The target is Cse2/CasB from Megasphaera, a protein of the type I-E CRISPR system. The site is mostly helical and rich in positive charge, with arginines and lysines surrounding small hydrophobic patches.

Target sequence: MKGKEESVYQVTQKILGKLKAQEELASGKAALATLRHSLGKPLGEAPAVCRILLENMPEEFLSRNGVETKEEQAIYGALQLYAIQKQGRRGKEVNDTVKNIGEALRKLRTDASREAMDRRFVSVLSATSFANFLYQLRQLVKLAKAKRALPVDFAALANDLYWYQMGEKDRVCLRWAEAYYRIEKKKEDK

The starting design is a 64-residue minibinder: QRVSQEYANKLAKYVRERYGDLSDSLLVIFENYESFESEEELYDAVMEEVEEDEEDEEALEEAE

Structure prediction before any mutation:
Amino acid sequence: MKGKEESVYQVTQKILGKLKAQEELASGKAALATLRHSLGKPLGEAPAVCRILLENMPEEFLSRNGVETKEEQAIYGALQLYAIQKQGRRGKEVNDTVKNIGEALRKLRTDASREAMDRRFVSVLSATSFANFLYQLRQLVKLAKAKRALPVDFAALANDLYWYQMGEKDRVCLRWAEAYYRIEKKKEDK
Amino acid sequence: QRVSQEYANKLAKYVRERYGDLSDSLLVIFENYESFESEEELYDAVMEEVEEDEEDEEALEEAE
């Protein structure tokens, strides 16, 4: 029962707020750089990230036997993706309100970029393990970041990564794909 | 079609020679050079990434 406990969304949102508040300080710059240099490493191999992450984790999210929890993996992955997207954008206002990363990625599809973006997006959806899913998603975010800021809410992304691991992979991926491949304009109004 | 492979390869060689081995982010950019609208867009993305990689190294050194 987790009714009055913090959610993955809420915990991630708190950590992101701290990273943003400190992003122009030496410590905040180091935290973001540390996250970017932890890609592909389990938490046990990234001790500097443990401080950033674990100081804000409720006890029920923590490992009890030295094996990363699904909550830890989801939040860690989302923070890494945030750090990638944030590189070169410290101190800038970035739209971070889109709850569905498929929608955010669709906004980056142009005539030139469509084929490359679609290839990477298909690679994400085709992943057969959470580790490969994160790897493919990191590659996609690196490409997207090189073009412009992703307007995604990374706390919502952490929640999707959590539910992906909780047996809802097909539902998460379908929700992303429906937004990404939508041909008619979304009802976003000016 | 917008950015030739020849241009992308020359730019990658230039960056490697001047700045050292390409980071993973640079590799992603060069693997997807055709997604960029122009040579200028690719060049700017590449050079921004180089600068950002250097800033990360400085930030980590200061924290240490």

The binder's second helix lies against target residues A116, R120, L143 and A146, while its acidic third helix runs past the target's K145 and Q87 toward R36 and H37. Each round edits the best design so far, called the parent sequence. Every structure and binding outcome here comes from computation rather than experiment.

Round 1. What does L60A, in the third helix, do to binding?

Result: It weakens predicted binding. Leucine rests against target A33 and H37, whereas alanine only grazes A33. The shorter side chain probably leaves this patch uncovered.

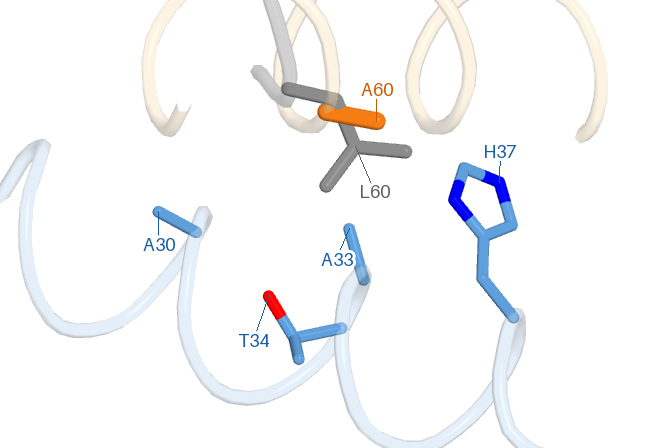
L60A near target A33, T34 and H37, with the old side chain in gray, the new one in orange and target residues in blue. In every panel, a dashed line is a polar contact in that particular model; the description keeps to bonds found in a majority of the models.

Round 2. Does pairing R2W with D56Y favour or disfavour binding?

Result: It strongly disfavours binding in the prediction. In the parent sequence, loop residue R2 touches target A112, and third-helix D56 forms a salt bridge with target R36 and a hydrogen bond with Q87. The edited binder cannot be placed reliably, so there are no new contacts to read, and neither edit can be singled out.

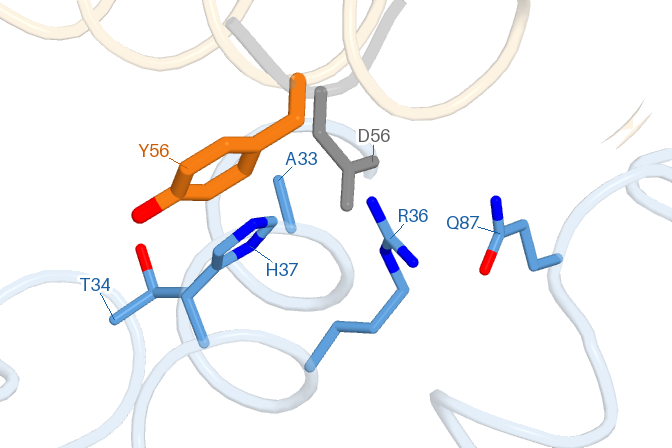
D56Y beside target A33, R36, H37 and Q87.

Round 3. How would R2Q change the interaction?

Result: It likely wouldn't change predicted binding. Glutamine gives up the contact with target A112 and finds no lasting replacement, suggesting that the arginine contributes little. The parent sequence stays.

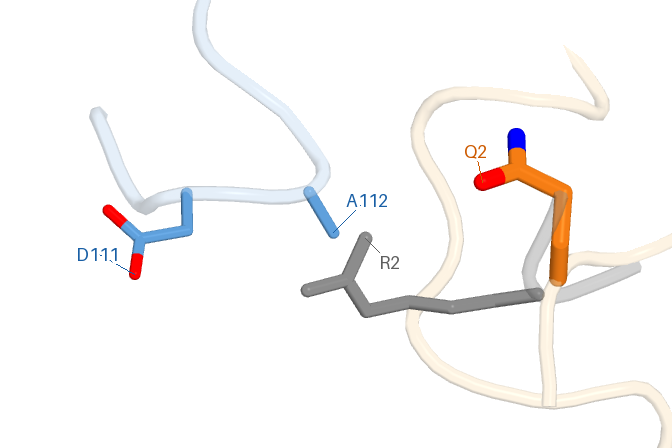
R2Q near target D111 and A112.

Round 4. Should we expect N32Y, in the second helix, to boost binding?

Result: No, expect a steep decline. Asparagine sits against target A116 and L143, while tyrosine keeps L143 and trades A116 for R120. Elsewhere, binder V28 picks up target Q139 and binder E52 loses target G88. The ring may be too bulky to fit without shifting the binder.

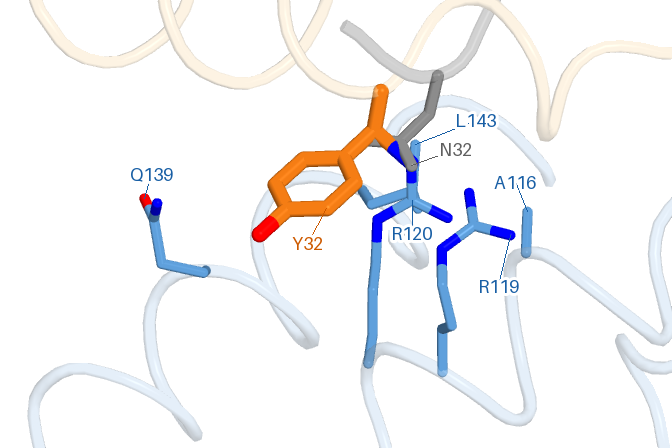
N32Y among target A116, R119, R120 and L143.

Round 5. Does I29M do anything to binding at all?

Result: Yes, it is predicted to weaken it. Both side chains reach from the second helix to target A146, so the contacts don't explain the drop. Perhaps the stiffer, branched isoleucine fits better.

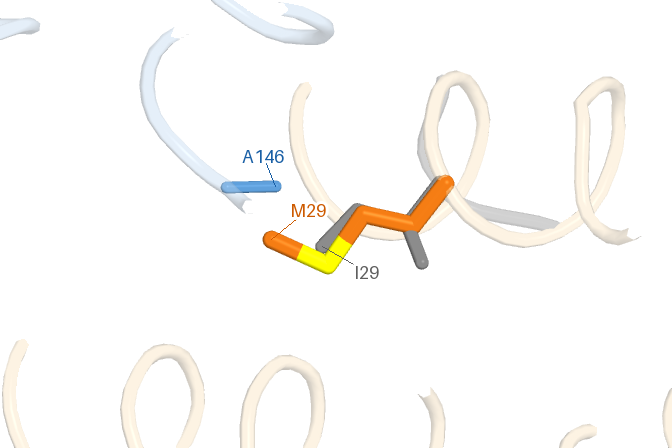
I29M next to target A146.

Round 6. What does L60Y do to binding?

Result: Nothing notable; predicted binding holds steady, and leucine stays. Tyrosine still covers target A33 and H37 and adds T34, while binder D56 switches its hydrogen bond from target Q87 to H37. Together with L60A, this suggests that the patch needs some bulk but that leucine supplies enough.

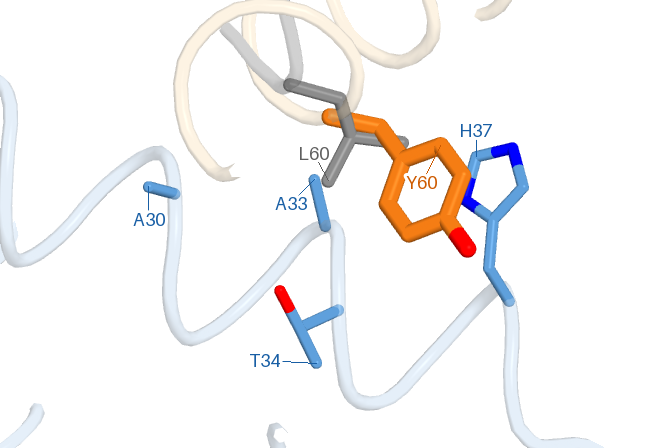
L60Y beside target A33, T34 and H37.

Round 7. Does N32D favour or disfavour binding?

Result: It favours predicted binding and joins the parent sequence. Aspartate preserves the contacts with target A116 and L143 and adds salt bridges to R119 and R120. Target K147 also gains a hydrogen bond with binder S35 and loses its salt bridge with binder E41. Unlike tyrosine, aspartate is about the size of asparagine, so it probably delivers a complementary charge without disturbing the fit.

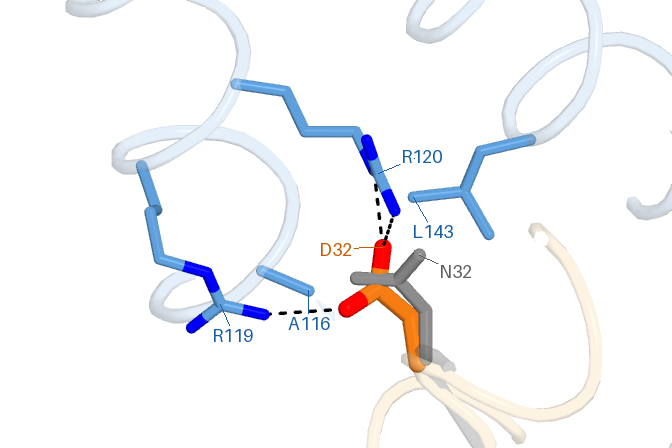
N32D among target A116, R119, R120 and L143.

Round 8. How would E55M and A59G, both in the third helix, change the interaction?

Result: They would weaken it sharply, according to the prediction. Position 55 loses its salt bridge to target R90, and position 59 no longer leans on target K29. Binder E52 also swaps salt-bridge partners, from target K145 to R90. Lost charge or glycine's tendency to loosen helices could be responsible, but this round cannot separate them.

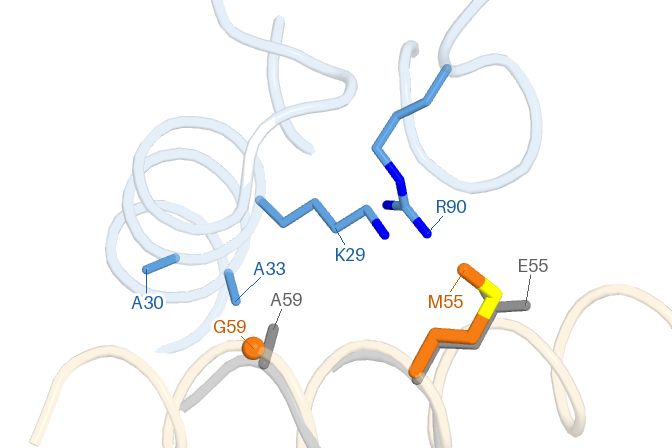
E55M and A59G with target K29, A30, A33 and R90.

Round 9. Should we expect a boost from D24G together with E52D?

Result: Yes, a boost is predicted, and both edits are carried forward. Position 24, in the second helix, only brushes target K142 before and after. In the third helix, the shorter D52 keeps the salt bridge to target K145 and the contact with Q87, leaving target G88 and making a backbone hydrogen bond to Q87. Binder F36 loses touch with target L143. A shorter acid may suit this spot, though either edit could account for the gain.

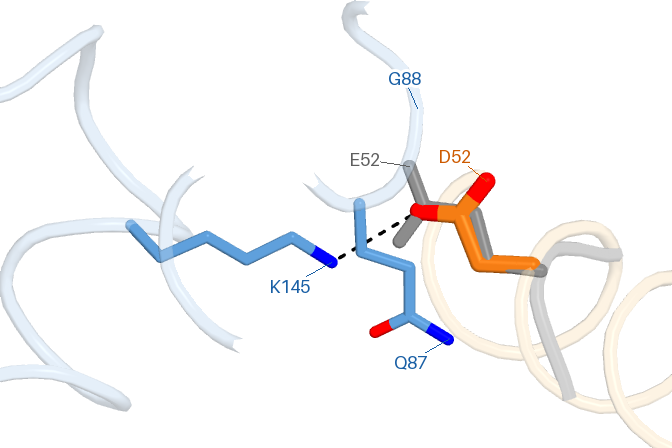
E52D beside target Q87, G88 and K145.

Round 10. Does E49Q, in the third helix, do anything to binding?

Result: Yes, it strengthens modelled binding and is kept. Glutamate's salt bridge to target K145 gives way to hydrogen bonds with both Q87 and K145. Since binder D52 already pairs with that lysine, a neutral amide may connect the target residues while easing repulsion along a very acidic helix.

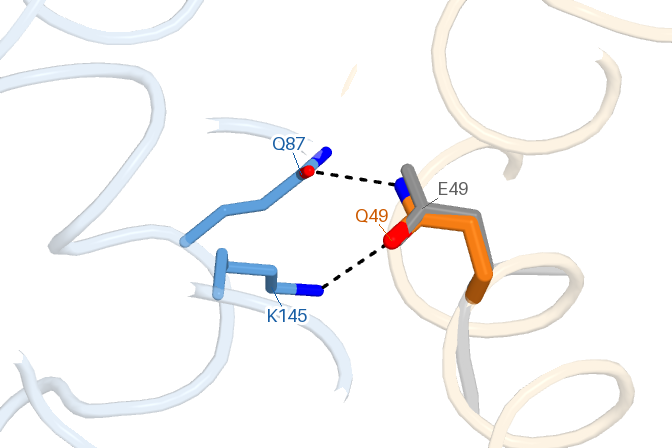
E49Q with target Q87 and K145.

Round 11. What does A63L do to binding?

Result: Predicted binding holds steady, so the edit is not kept. Near the end of the third helix, leucine settles against target A30, which alanine hardly reaches. Extra contact at this edge seems to be worth little.

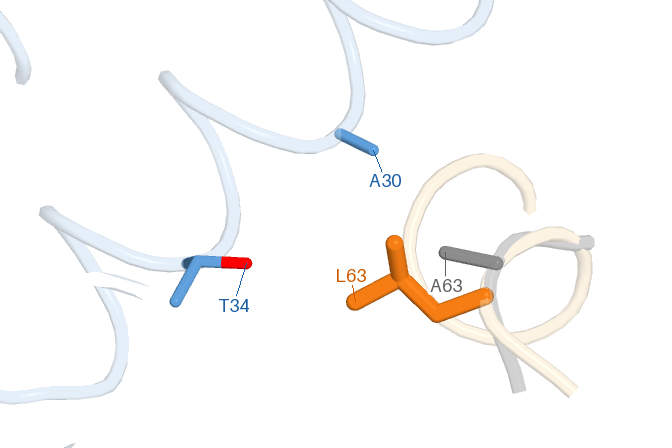
A63L near target A30 and T34.

Round 12. Does E34D, in the second helix, favour or disfavour binding?

Result: It does neither in the prediction, and glutamate stays. Although E34 pairs with target R119 in the starting design, it only skims target A112 in the current parent sequence. Aspartate does the same.

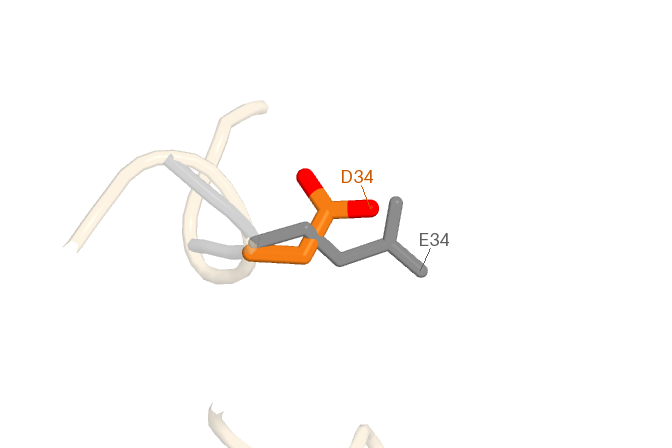
E34D, with no target residue close enough to be drawn.

Round 13. How would D56E change the interaction?

Result: It would be expected to weaken it. Glutamate retains the salt bridge to target R36 and the hydrogen bond to Q87, and even adds a hydrogen bond to H37. However, binder S25 loses target K142 and binder L60 loses target T34. The longer side chain may nudge the binder out of place, so that richer local contacts come with a poorer overall fit.

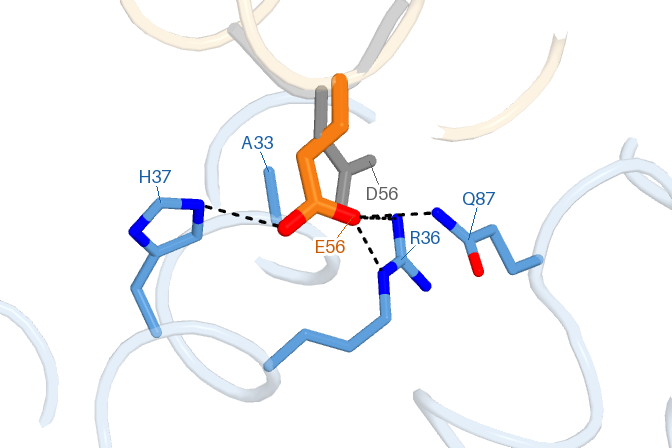
D56E among target A33, R36, H37 and Q87.

Round 14. Should we expect E55M on its own to boost binding?

Result: No, expect no real change, and the parent sequence stays. Methionine only grazes target R90, so glutamate's salt bridge there looks dispensable. That casts suspicion on A59G, or the combination, in round 8, although the parent sequence has changed since then.

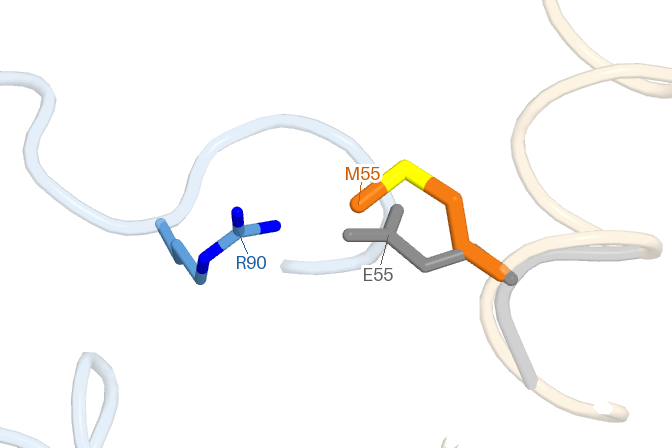
E55M next to target R90.

Round 15. Does Q49R do anything to binding at all?

Result: Yes, it greatly weakens predicted binding. Glutamine's hydrogen bonds to target Q87 and K145 disappear, and a positive charge lands beside K145. Binder D53 gains a hydrogen bond to target Q87, but binder R2, I29 and S35 all lose contacts. Repulsion is a likely cause, since both glutamate and glutamine fare better here.

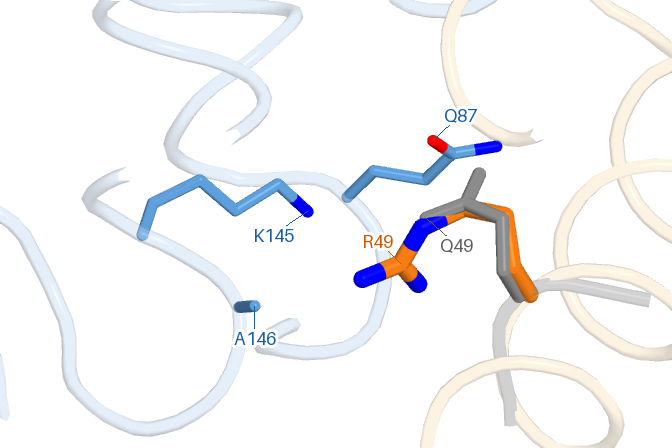
Q49R beside target Q87, K145 and A146.

Round 16. What does E62L do to binding?

Result: Nothing notable is predicted, and the edit is dropped. Glutamate, near the tip of the third helix, scarcely meets target A26, and leucine has no consistent partner. The position appears to lie outside the working interface.

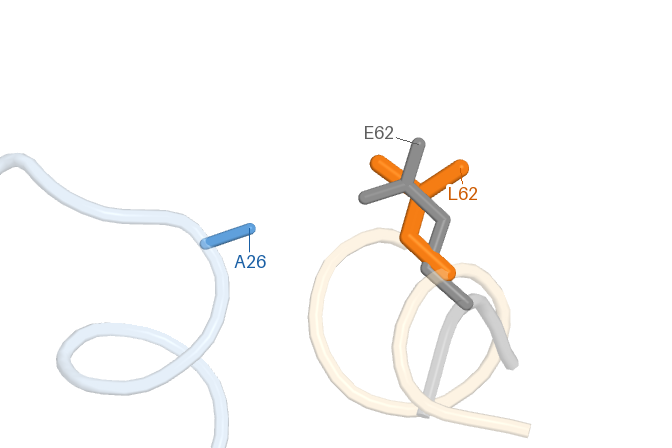
E62L near target A26.

Round 17. Does combining E34D with F36V favour or disfavour binding?

Result: It disfavours computed binding. In the binder's loop, F36 rests on target A146, whereas valine merely brushes target A112. Binder D34 pairs with target R119 but sits near the like-charged target E115. Meanwhile, binder D32 loses its bridge to R119, and binder S25 and I29 lose their packing. Because E34D alone is neutral in the same parent sequence, the cost probably comes from removing the ring, alone or in combination.

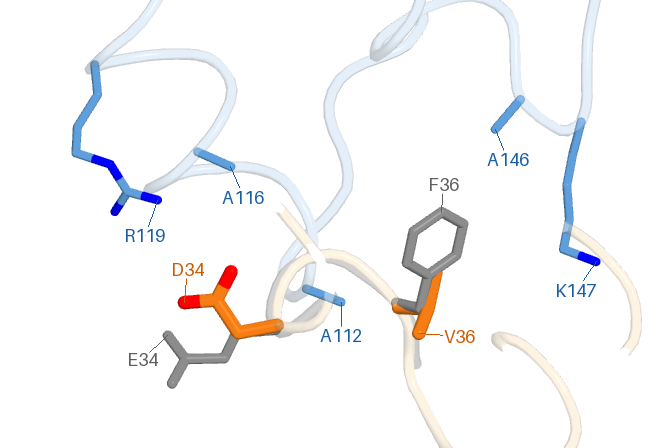
E34D and F36V with target A112, R119, A146 and K147.

Round 18. How would D53E, in the third helix, change the interaction?

Result: It likely wouldn't change modelled binding, so aspartate stays. Either acid makes only glancing contact with target Q87. Binder D52 loses its backbone hydrogen bond to that residue and binder L60 slips off target T34, at no evident cost.

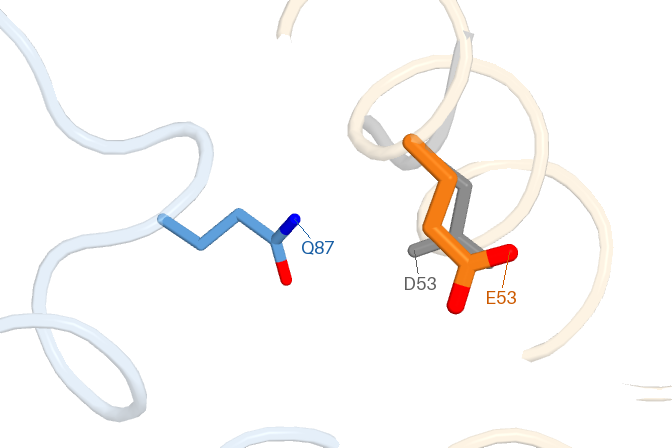
D53E near target Q87.

The best design is the one made in round 10. It carries D24G, N32D, E49Q and E52D, has a confidently modelled interface, and is predicted to bind far better than the starting design.

Final sequence: QRVSQEYANKLAKYVRERYGDLSGSLLVIFEDYESFESEEELYDAVMEQVEDDEEDEEALEEAE

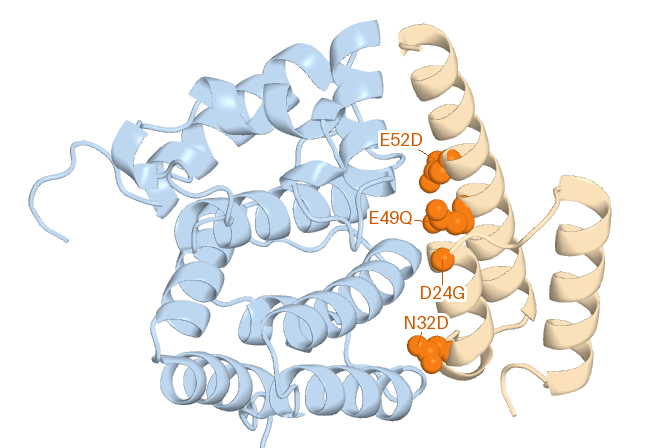
The final complex, with the target in pale blue, the binder in pale orange and the side chains that differ from the start as orange spheres.

So what does this target want from a binder? The predictions favour short acids aimed at its positive charges: binder D32 at target R119 and R120, binder D56 at target R36, and binder D52 at target K145, though D52 is only tested alongside G24. At binder position 49 they prefer neutral glutamine, which hydrogen bonds to target Q87 and K145.

Around these polar anchors, they favour keeping the hydrophobic contacts: binder I29 and probably F36 on target A146, and leucine or tyrosine at position 60 over target A33 and H37. Binder V28 and S35 also sit in the interface but are untested. Single edits at binder positions 2, 34, 53, 55, 62 and 63 make little difference.

The predictions argue against a positive charge at binder position 49, a bulky ring at 32, a longer side chain at 56, methionine at 29 and alanine at 60. With less certainty, they also argue against valine at 36 and glycine at 59.